# Designing a minibinder against a Xenorhabdus protein

The target is a phage integrase N-terminal SAM-like domain-containing protein from Xenorhabdus.

Target sequence: MSRGKNNMLHTAEAHSWEALLEEYFFSHILRPDTEWSYRKVTRGFIRFMGEAASPAQITHRDVLRWRRHLLVEKKQSSHTWNNKVAHLRAIFNFGMAQKLLPHTDNPFNHAVVKKEKKKKKILSQ

Starting binder sequence: MSLERLALRLFWKFDFPPPSPENDEIMREVLRIVKDPGLSEEERFERLRELGKRSPKLRAAVEEVMREYEASQ

Co-folded model of the target and the binder:
């Protein structure tokens, strides 16, 4: 018989950011600087969400709120944003495939921002 | 559980806000030490302890990881 309580599963560390990331980095051979980049991106997202939010609770709307925060409030480039979402999408695809995450659809899907084609500079940027 | 995995867990637990350029550099060096294939586990701990002299928080974290590692053997 399964344990039967949803809250117990969320508190069992199977859905913690630490557990998710350590499984990811154990399963992927990354150079140290690359692994650090993934850790920094993830840490930034966790700070945006609040440390109480587990990875299992993340929704696509959360990702879109983060996008607005970074692009509009922090003025980060679309290139920087697309790189950040790619990092977290890879981690979440892995977590879903390993059944560490409950999602049926990756919340980081469909979050990239397409660059406009080159335009003549008229605005100050 | 390997020492490398325990050491990586260490810095997830103890790399707290607010981040600083100094803390980022320390964490980058931790990853280089734990992932260096040319080091034995004893050499990794020796280097982590030396790095811990830069910070009482890191020193405490290294000691905790060593206790957890020994308990897991």
């Amino acid at each position: 018989m399964s344990r039967g309580k949803n809250n117990m599963l969320h508190t069992a560390e199977a859905h913690s950011w630490e557990a998710l990331l350590e499984e990811y980095f154990f399963s992927h051979i990354l150079r140290p600087d690359t692994e650090w980049s993934y850790r920094k991106v993830t840490r930034g997202f966790i700070r945006f969400m609040g440390e109480a939010a587990s990875p299992a609770q993340i929704t696509h709307r959360d990702v879109l709120r983060w996008r607005r925060h970074l692009l509009v409030e922090k003025k980060q480039s679309s290139h920087t944003w697309n790189n950040k979402v790619a990092h977290l999408r890879a981690i979440f695809n892995f977590g879903m495939a390993q059944k560490l995450l409950p999602h049926t659809d990756n919340p980081f899907n469909h979050a990239v921002v397409k660059k406009e084609k080159k335009k003549k500079k008229i605005l100050s940027q | 559980m390997s020492l490398e995995r325990l050491a990586l867990r260490l810095f997830w637990k103890f790399d707290f806000p607010p981040p600083s350029p100094e803390n980022d550099e320390i964490m980058r060096e931790v990853l280089r030490i734990v992932k260096d294939p040319g080091l034995s586990e004893e050499e990794r701990f020796e280097r982590l302890r030396e790095l811990g002299k830069r910070s009482p928080k890191l020193r405490a974290a290294v000691e905790e990881v060593m206790r957890e590692y020994e308990a897991s053997q």

All structures and changes in binding described here are computed predictions, and none has been checked by experiment.

1. Do L8A, K13V and D24K together reduce the binder's affinity for the target? Yes, predicted affinity seems to decrease. The substitutions trim a leucine in helix 1, remove a positive charge from a loop and reverse a charge in helix 2. Neither this design nor the starting binder can be placed reliably on the target, so contacts cannot explain the result. The starting binder remains the current lead.

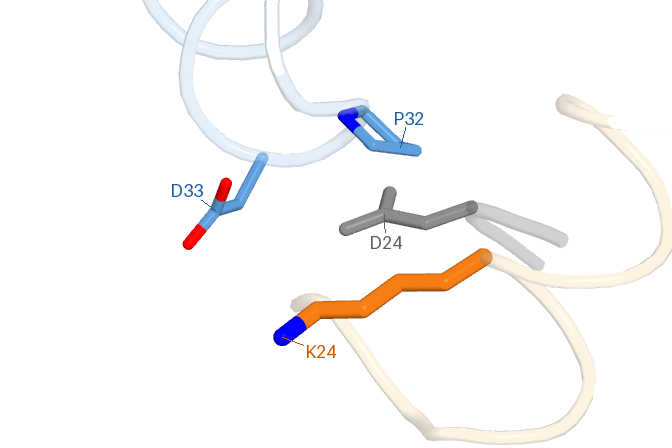
D24K near target Pro32 and Asp33, with the old binder laid onto the new pose; in all close-ups the old side chain is gray, the new one orange and target residues blue. The close-ups each come from a single predicted structure, whose polar contacts are dashed; some don't hold up in repeat predictions, and the text doesn't count them.

2. Will the target be bound less tightly after R28I? No, it is predicted to be bound far more tightly. The binder now takes a well-defined position, with Ile28 in helix 2 resting against target Pro32, Asp33 and Trp36. A compact hydrophobic side chain probably suits the proline and tryptophan rings better than a long, charged arginine does. This design becomes the current lead.

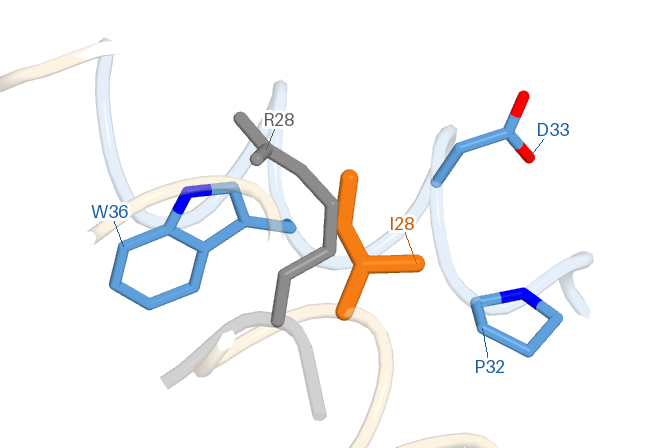
R28I beside target Pro32, Asp33 and Trp36.

3. Would D15P be a gain or a loss for binding? Neither one, according to the prediction. Asp15, in a binder loop, forms a salt bridge with target Arg43, whereas proline makes no lasting contact. New packing of binder Leu8 against target Glu22, and of binder Phe16 against target Arg39, may make up the difference. The current lead is unchanged.

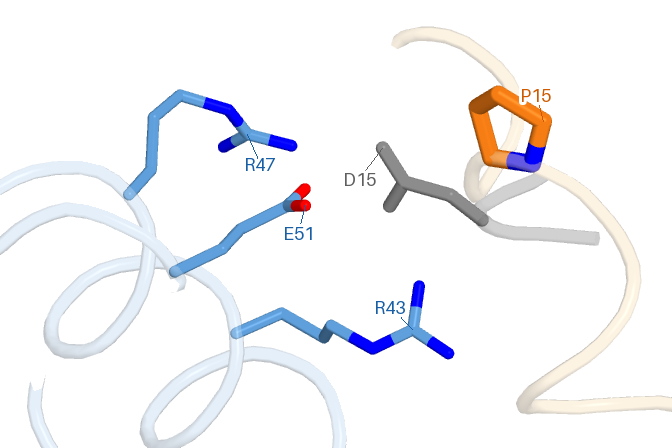
D15P with target Arg43, Arg47 and Glu51.

4. Is binding enhanced by M27Q? No, predicted binding is greatly diminished. Both side chains lie against target Trp36 from helix 2, but binder Asp24 stops packing against target Lys40. Glutamine is close to methionine in length, so the likely problem is its polar amide, a poorer partner for the ring than methionine's nonpolar tip. Met27 stays.

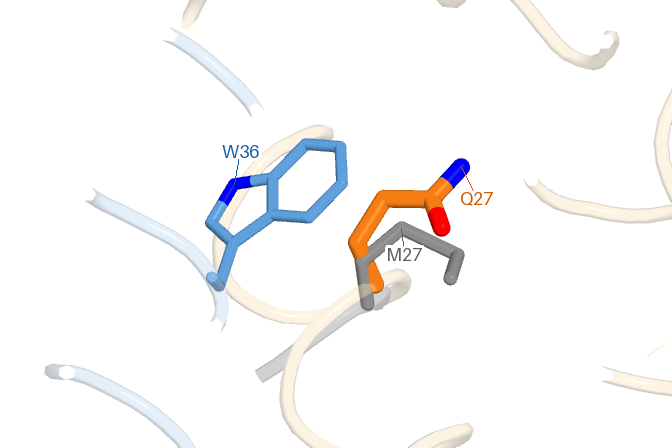
M27Q next to target Trp36.

5. Assume D15P, F16M and P18E are introduced into the binder's loop. Is binding predicted to drop? No, it is predicted to rise. Phe16 only grazes target Arg43, while the more flexible Met16 settles against both Arg43 and Trp36, and binder Phe11 also reaches Trp36. Position 15 gives up its salt bridge, and position 18 has no stable contact before or after. Since D15P alone changes little, Met16 is a plausible contributor, but its effect cannot be separated from that of P18E. All three enter the current lead.

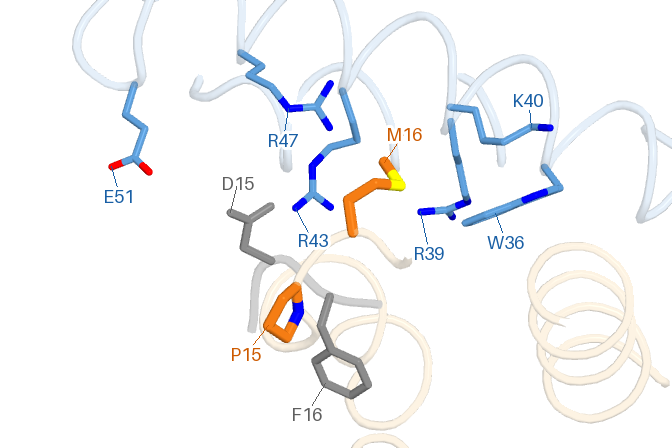
F16M and D15P with target residues including Trp36, Arg39, Lys40 and Arg43.

6. Do L8D, W12T and K57Y reduce affinity? Yes, predicted affinity falls sharply, and the binder no longer has a reliable placement. In the current lead, Trp12 in helix 1 nestles against target Trp17, Glu18, Leu21 and Arg43 and hydrogen-bonds to Glu22. Binder Leu8 brushes target Glu22 and Arg39, while Lys57 in helix 4 is outside the interface. Losing the large ring and putting an acid near Glu22 could both hurt. The design is discarded.

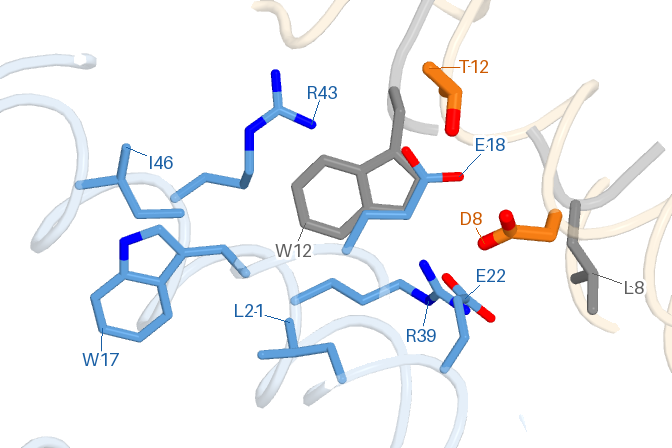
W12T and L8D laid onto the earlier design's pose, near target residues including Trp17, Glu18, Leu21 and Glu22.

7. Will the target be bound less tightly after M27L, V34L and R44K? Yes, far less tightly in the model. Leu27 still meets target Trp36, and binder positions 34 and 44, in helices 2 and 3, make no lasting target contact in either form. The backbone hydrogen bond between binder Phe11 and target Arg43 disappears. These conservative substitutions may shift how the helices sit, but the contacts do not single out a cause. None is kept.

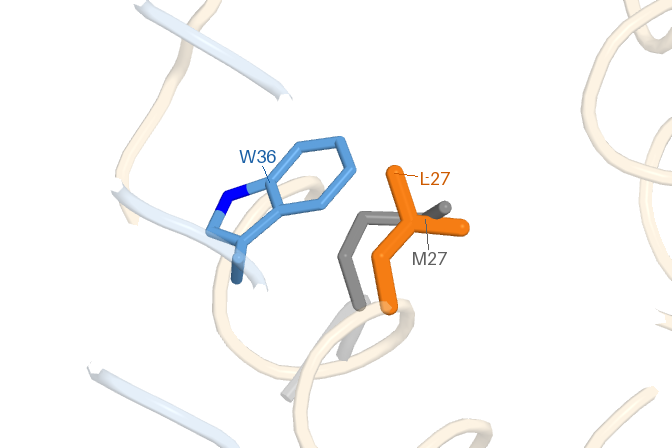
M27L beside target Trp36.

8. Would W12T alone be a gain or a loss? A predicted loss. The small threonine keeps neither tryptophan's broad packing nor its hydrogen bond to target Glu22, and binder Phe11 loses its backbone bond to target Arg43. Binder Met16 picks up target Arg39, and binder Glu18 forms a salt bridge with target Arg47, but these apparently cannot replace the ring. Trp12 stays.

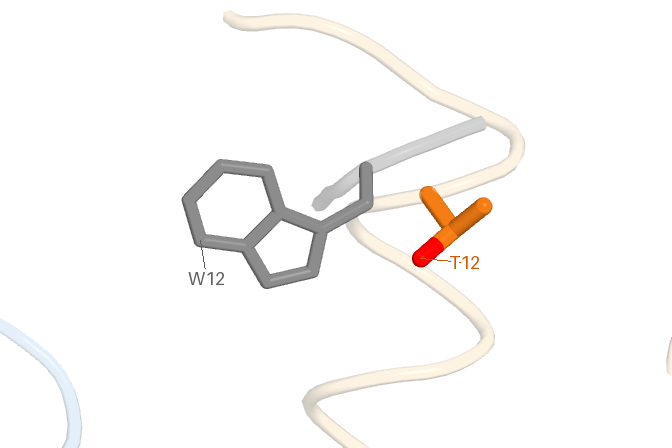
W12T with the old binder laid onto the new pose and no target residue near enough to draw.

9. Is binding enhanced by F11N, D24L and R32E? No, computed binding is greatly diminished, and the complex loses its defined arrangement. In the current lead, Phe11 lies against target Trp36 and Arg39. Binder Asp24 touches and hydrogen-bonds to target Trp36 and pairs with Lys40, while binder Arg32 rests on target Pro32. Removing an aromatic ring, removing a salt bridge and reversing a charge could each contribute. The current lead stands.

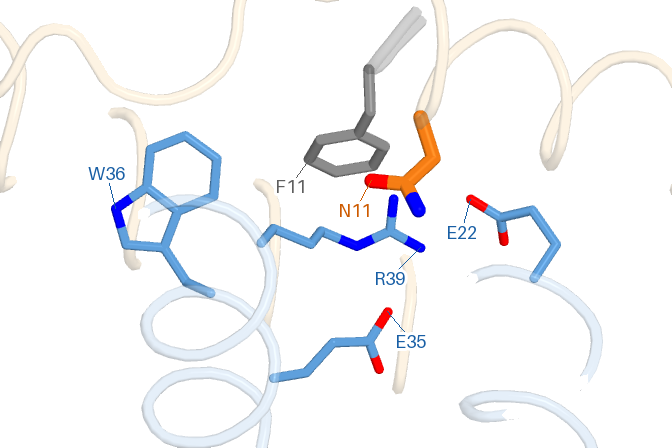
F11N laid onto the earlier design's pose, with target Glu22, Glu35, Trp36 and Arg39.

10. Assume F14Y is introduced. Is binding predicted to drop? No, it is predicted to stay about level. This loop residue only skims target Arg43, whether it is phenylalanine or tyrosine. The added hydroxyl seems to find no partner and cause no clash, and the current lead keeps Phe14.

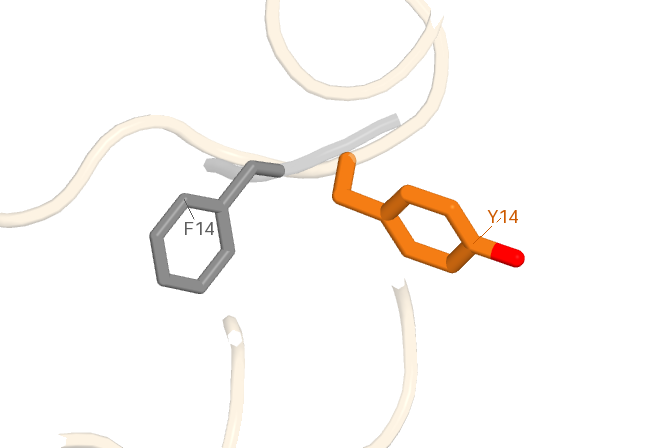
F14Y, with no target residue near enough to draw.

11. Does I28R reduce affinity? Yes, predicted affinity decreases steeply. The restored arginine still touches target Trp36 but lacks isoleucine's packing against Pro32 and Asp33, and binder Trp12 loses touch with target Arg43. A new salt bridge from binder Arg32 to target Asp33 does not appear to compensate. This mirrors design 2 and supports the value of a snug nonpolar fit, so Ile28 stays.

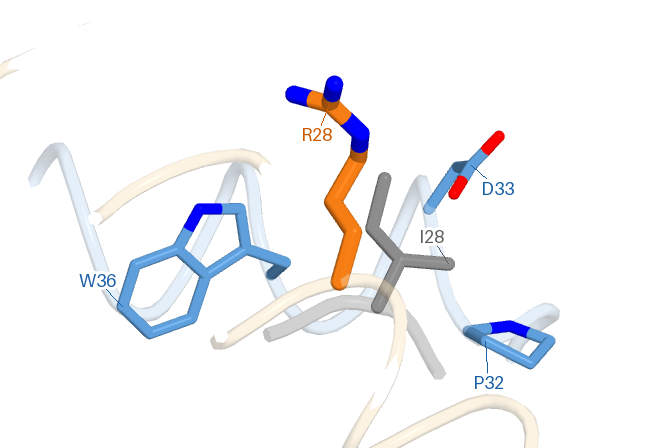
I28R with target Pro32, Asp33 and Trp36.

12. Will the target be bound less tightly after K35M? Yes, it is expected to be bound much less tightly. Lys35, in binder helix 2, forms a salt bridge with target Glu35, although it also sits near the target's positive Arg39. Methionine touches target Pro32 instead, and binder Phe11 loses its backbone bond to target Arg43. The salt bridge seems to be worth more than relief from the nearby like charge. Lys35 is retained.

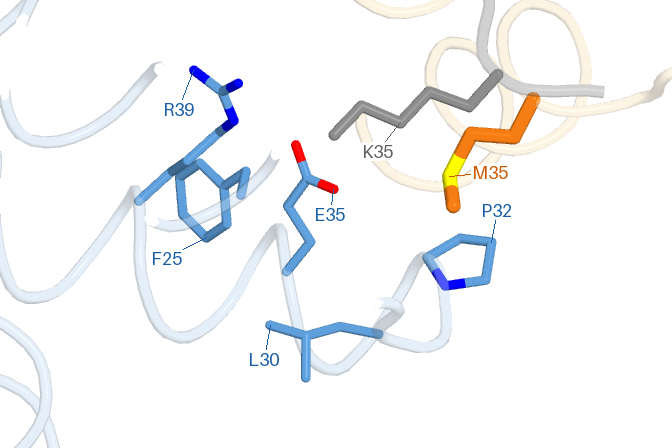
K35M among target residues including Pro32, Glu35 and Arg39.

13. Would W12Y, M16D and L31I be a gain or a loss? Neither one, as modelled. Tyr12 keeps only target Glu18 from tryptophan's set of partners. Asp16 trades methionine's packing for salt bridges with target Arg43 and Arg47, while Ile31 covers target Pro32, Glu35 and Trp36 just as leucine does. The new charge pairs may offset the smaller ring. The current lead is unchanged.

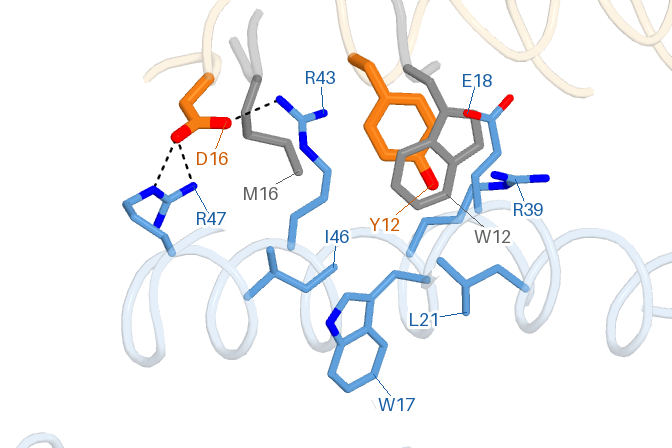
W12Y and M16D with target residues including Glu18, Arg43 and Arg47.

14. Is binding enhanced by L8Y, P15D and I28R? No, predicted binding is essentially unaltered. Where Leu8 makes only glancing contact, Tyr8 spreads over target Glu18, Leu21, Glu22, Phe25, Phe26 and Arg39 and hydrogen-bonds to the backbone of both glutamates. Binder Glu4 and Arg5 reach target Phe26, and binder Arg9, Asp15 and Arg28 form salt bridges with target Glu22, Arg43 and Asp33, respectively. In exchange, target Arg43 loses its bond to binder Phe11 and its packing with Trp12, while binder Met16 leaves target Trp36. The other substitutions apparently offset I28R, which is costly alone, but the design is not adopted.

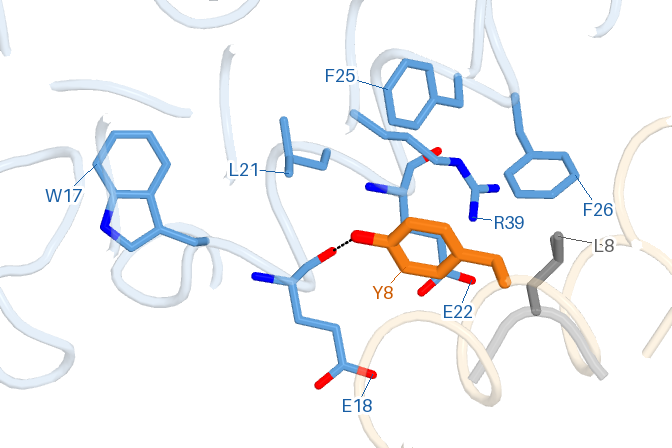
L8Y among target residues including Glu18, Leu21, Glu22, Phe25 and Phe26.

15. Assume P17E is introduced. Is binding predicted to drop? Yes, it is predicted to drop. Binder Pro17 rests on target Trp36, whereas glutamate merely brushes target Arg47. Binder Met16 also comes away from Trp36, and binder Trp12 from target Arg43. Proline's rigid ring probably both supplies a nonpolar surface and holds the loop in shape, and it stays.

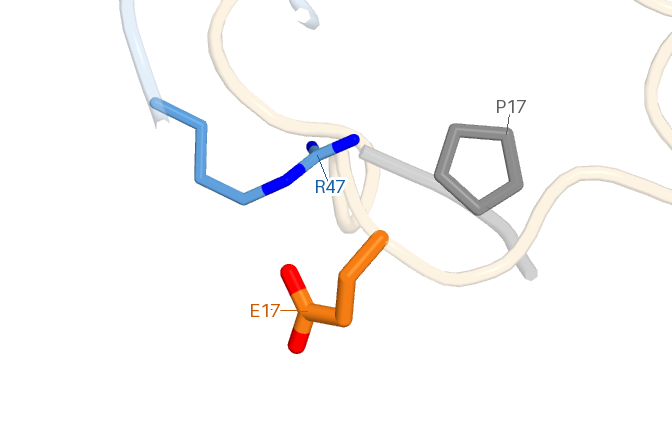
P17E near target Arg47, with the old binder laid onto the new pose.

16. Do S20T and L31I reduce affinity? No, predicted affinity increases. Loop position 20 has no lasting target contact either way, and Ile31 in helix 2 meets the same target residues as leucine: Pro32, Glu35 and Trp36. Binder Met16 gains packing against target Lys40. Both new side chains branch close to the backbone and may subtly adjust the fit, though the contacts do not reveal which matters. This design becomes the current lead.

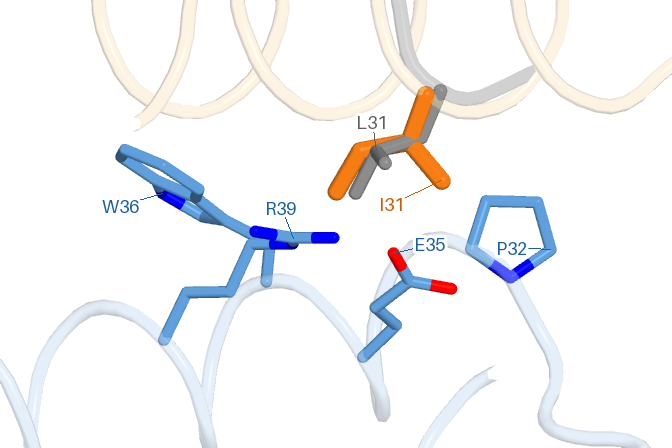
L31I with target Pro32, Glu35, Trp36 and Arg39.

17. Will the target be bound less tightly after I28D? Yes, far less tightly by prediction, with no dependable placement for the binder. Isoleucine covers target Pro32, Asp33 and Trp36. Aspartate offers much less nonpolar surface and would bring a negative charge close to Asp33, so lost packing and repulsion are both likely causes. Ile28 stays.

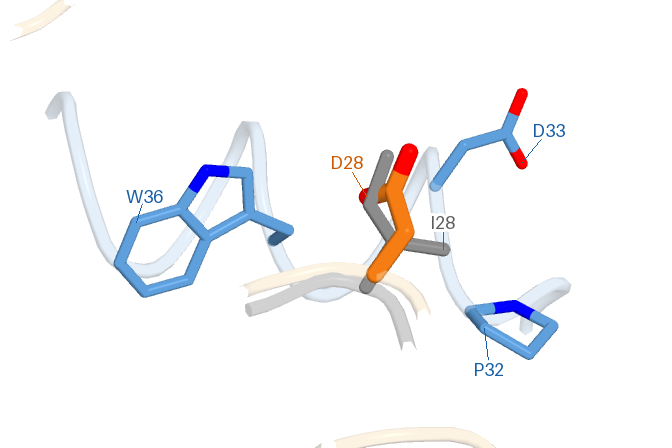
I28D laid onto the earlier design's pose, beside target Pro32, Asp33 and Trp36.

18. Would L8Y, W12T and Y69W be a gain or a loss? A computed loss. Thr12 only grazes target Glu18, giving up a tryptophan footprint that now extends to target Ile46, and binder Phe11 loses its backbone bond to target Arg43. Position 8 switches from target Glu22 to Glu18, and position 69 in helix 4 stays out of the interface. The result is consistent with W12T alone, and none of the substitutions is kept.

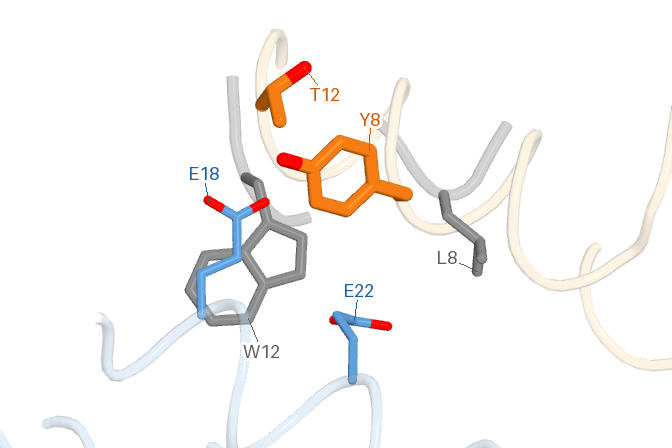
W12T and L8Y near target Glu18 and Glu22, with the old binder laid onto the new pose.

19. Is binding enhanced by L8Y and F11M? No, modelled binding is diminished. Like leucine, Tyr8 touches only target Glu22, so its broad reach in design 14 seems to depend on context. Met11 keeps the contact with target Arg39 but loses the backbone bond to Arg43, and binder Trp12 parts from target Ile46. Either substitution could be unseating helix 1. The current lead stands.

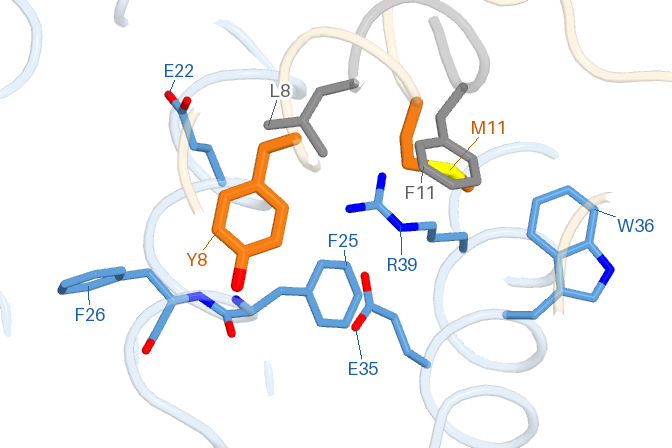
L8Y and F11M with target residues including Glu22, Phe25, Trp36 and Arg39.

The best binder overall is design 16, which carries D15P, F16M, P18E, S20T, R28I and L31I. It is predicted to bind far better than the starting sequence, through a confidently modelled interface.

Final binder sequence: MSLERLALRLFWKFPMPEPTPENDEIMIEVIRIVKDPGLSEEERFERLRELGKRSPKLRAAVEEVMREYEASQ

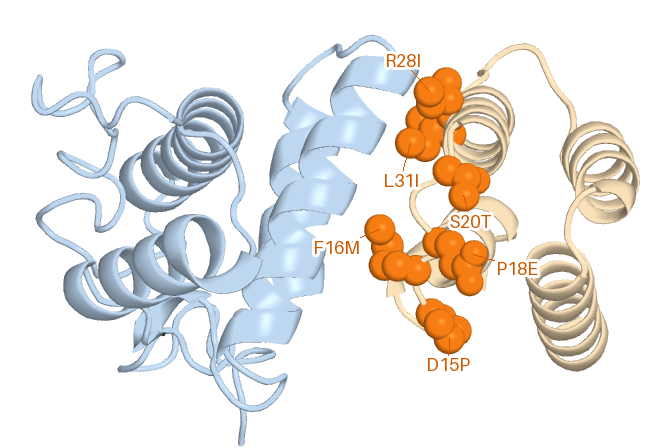
The whole final complex, with the target pale blue, the binder pale orange and side chains that differ from the start as orange spheres.

The predictions favor a binder that covers target Trp36 and nearby Pro32 with nonpolar side chains. Helix 2 supplies Met27, Ile28 and Ile31, and the loop adds Met16 and Pro17. The evidence is clearest for isoleucine at 28, and single substitutions also support methionine at 27 and proline at 17. Position 31 accepts leucine or isoleucine, while position 16 may also accommodate an acid that pairs with the target's arginines.

On helix 1, the predictions favor a large aromatic residue at 12, where tryptophan spans target Trp17, Glu18, Leu21, Arg43 and Ile46 and hydrogen-bonds to Glu22. Binder Phe11 adds packing against target Arg39 and a backbone bond to Arg43. Charge pairs complete the interface: binder Lys35 with target Glu35, and binder Asp24 with target Lys40. The case for Phe11 and Asp24 is less direct, since neither is changed alone.

The changes to avoid are a charge at 28, glutamine at 27, glutamate at 17, a small residue at 12 and loss of the positive charge at 35. Extra contacts do not by themselves improve predicted binding: in these designs, new salt bridges that come at the expense of existing packing at best break even.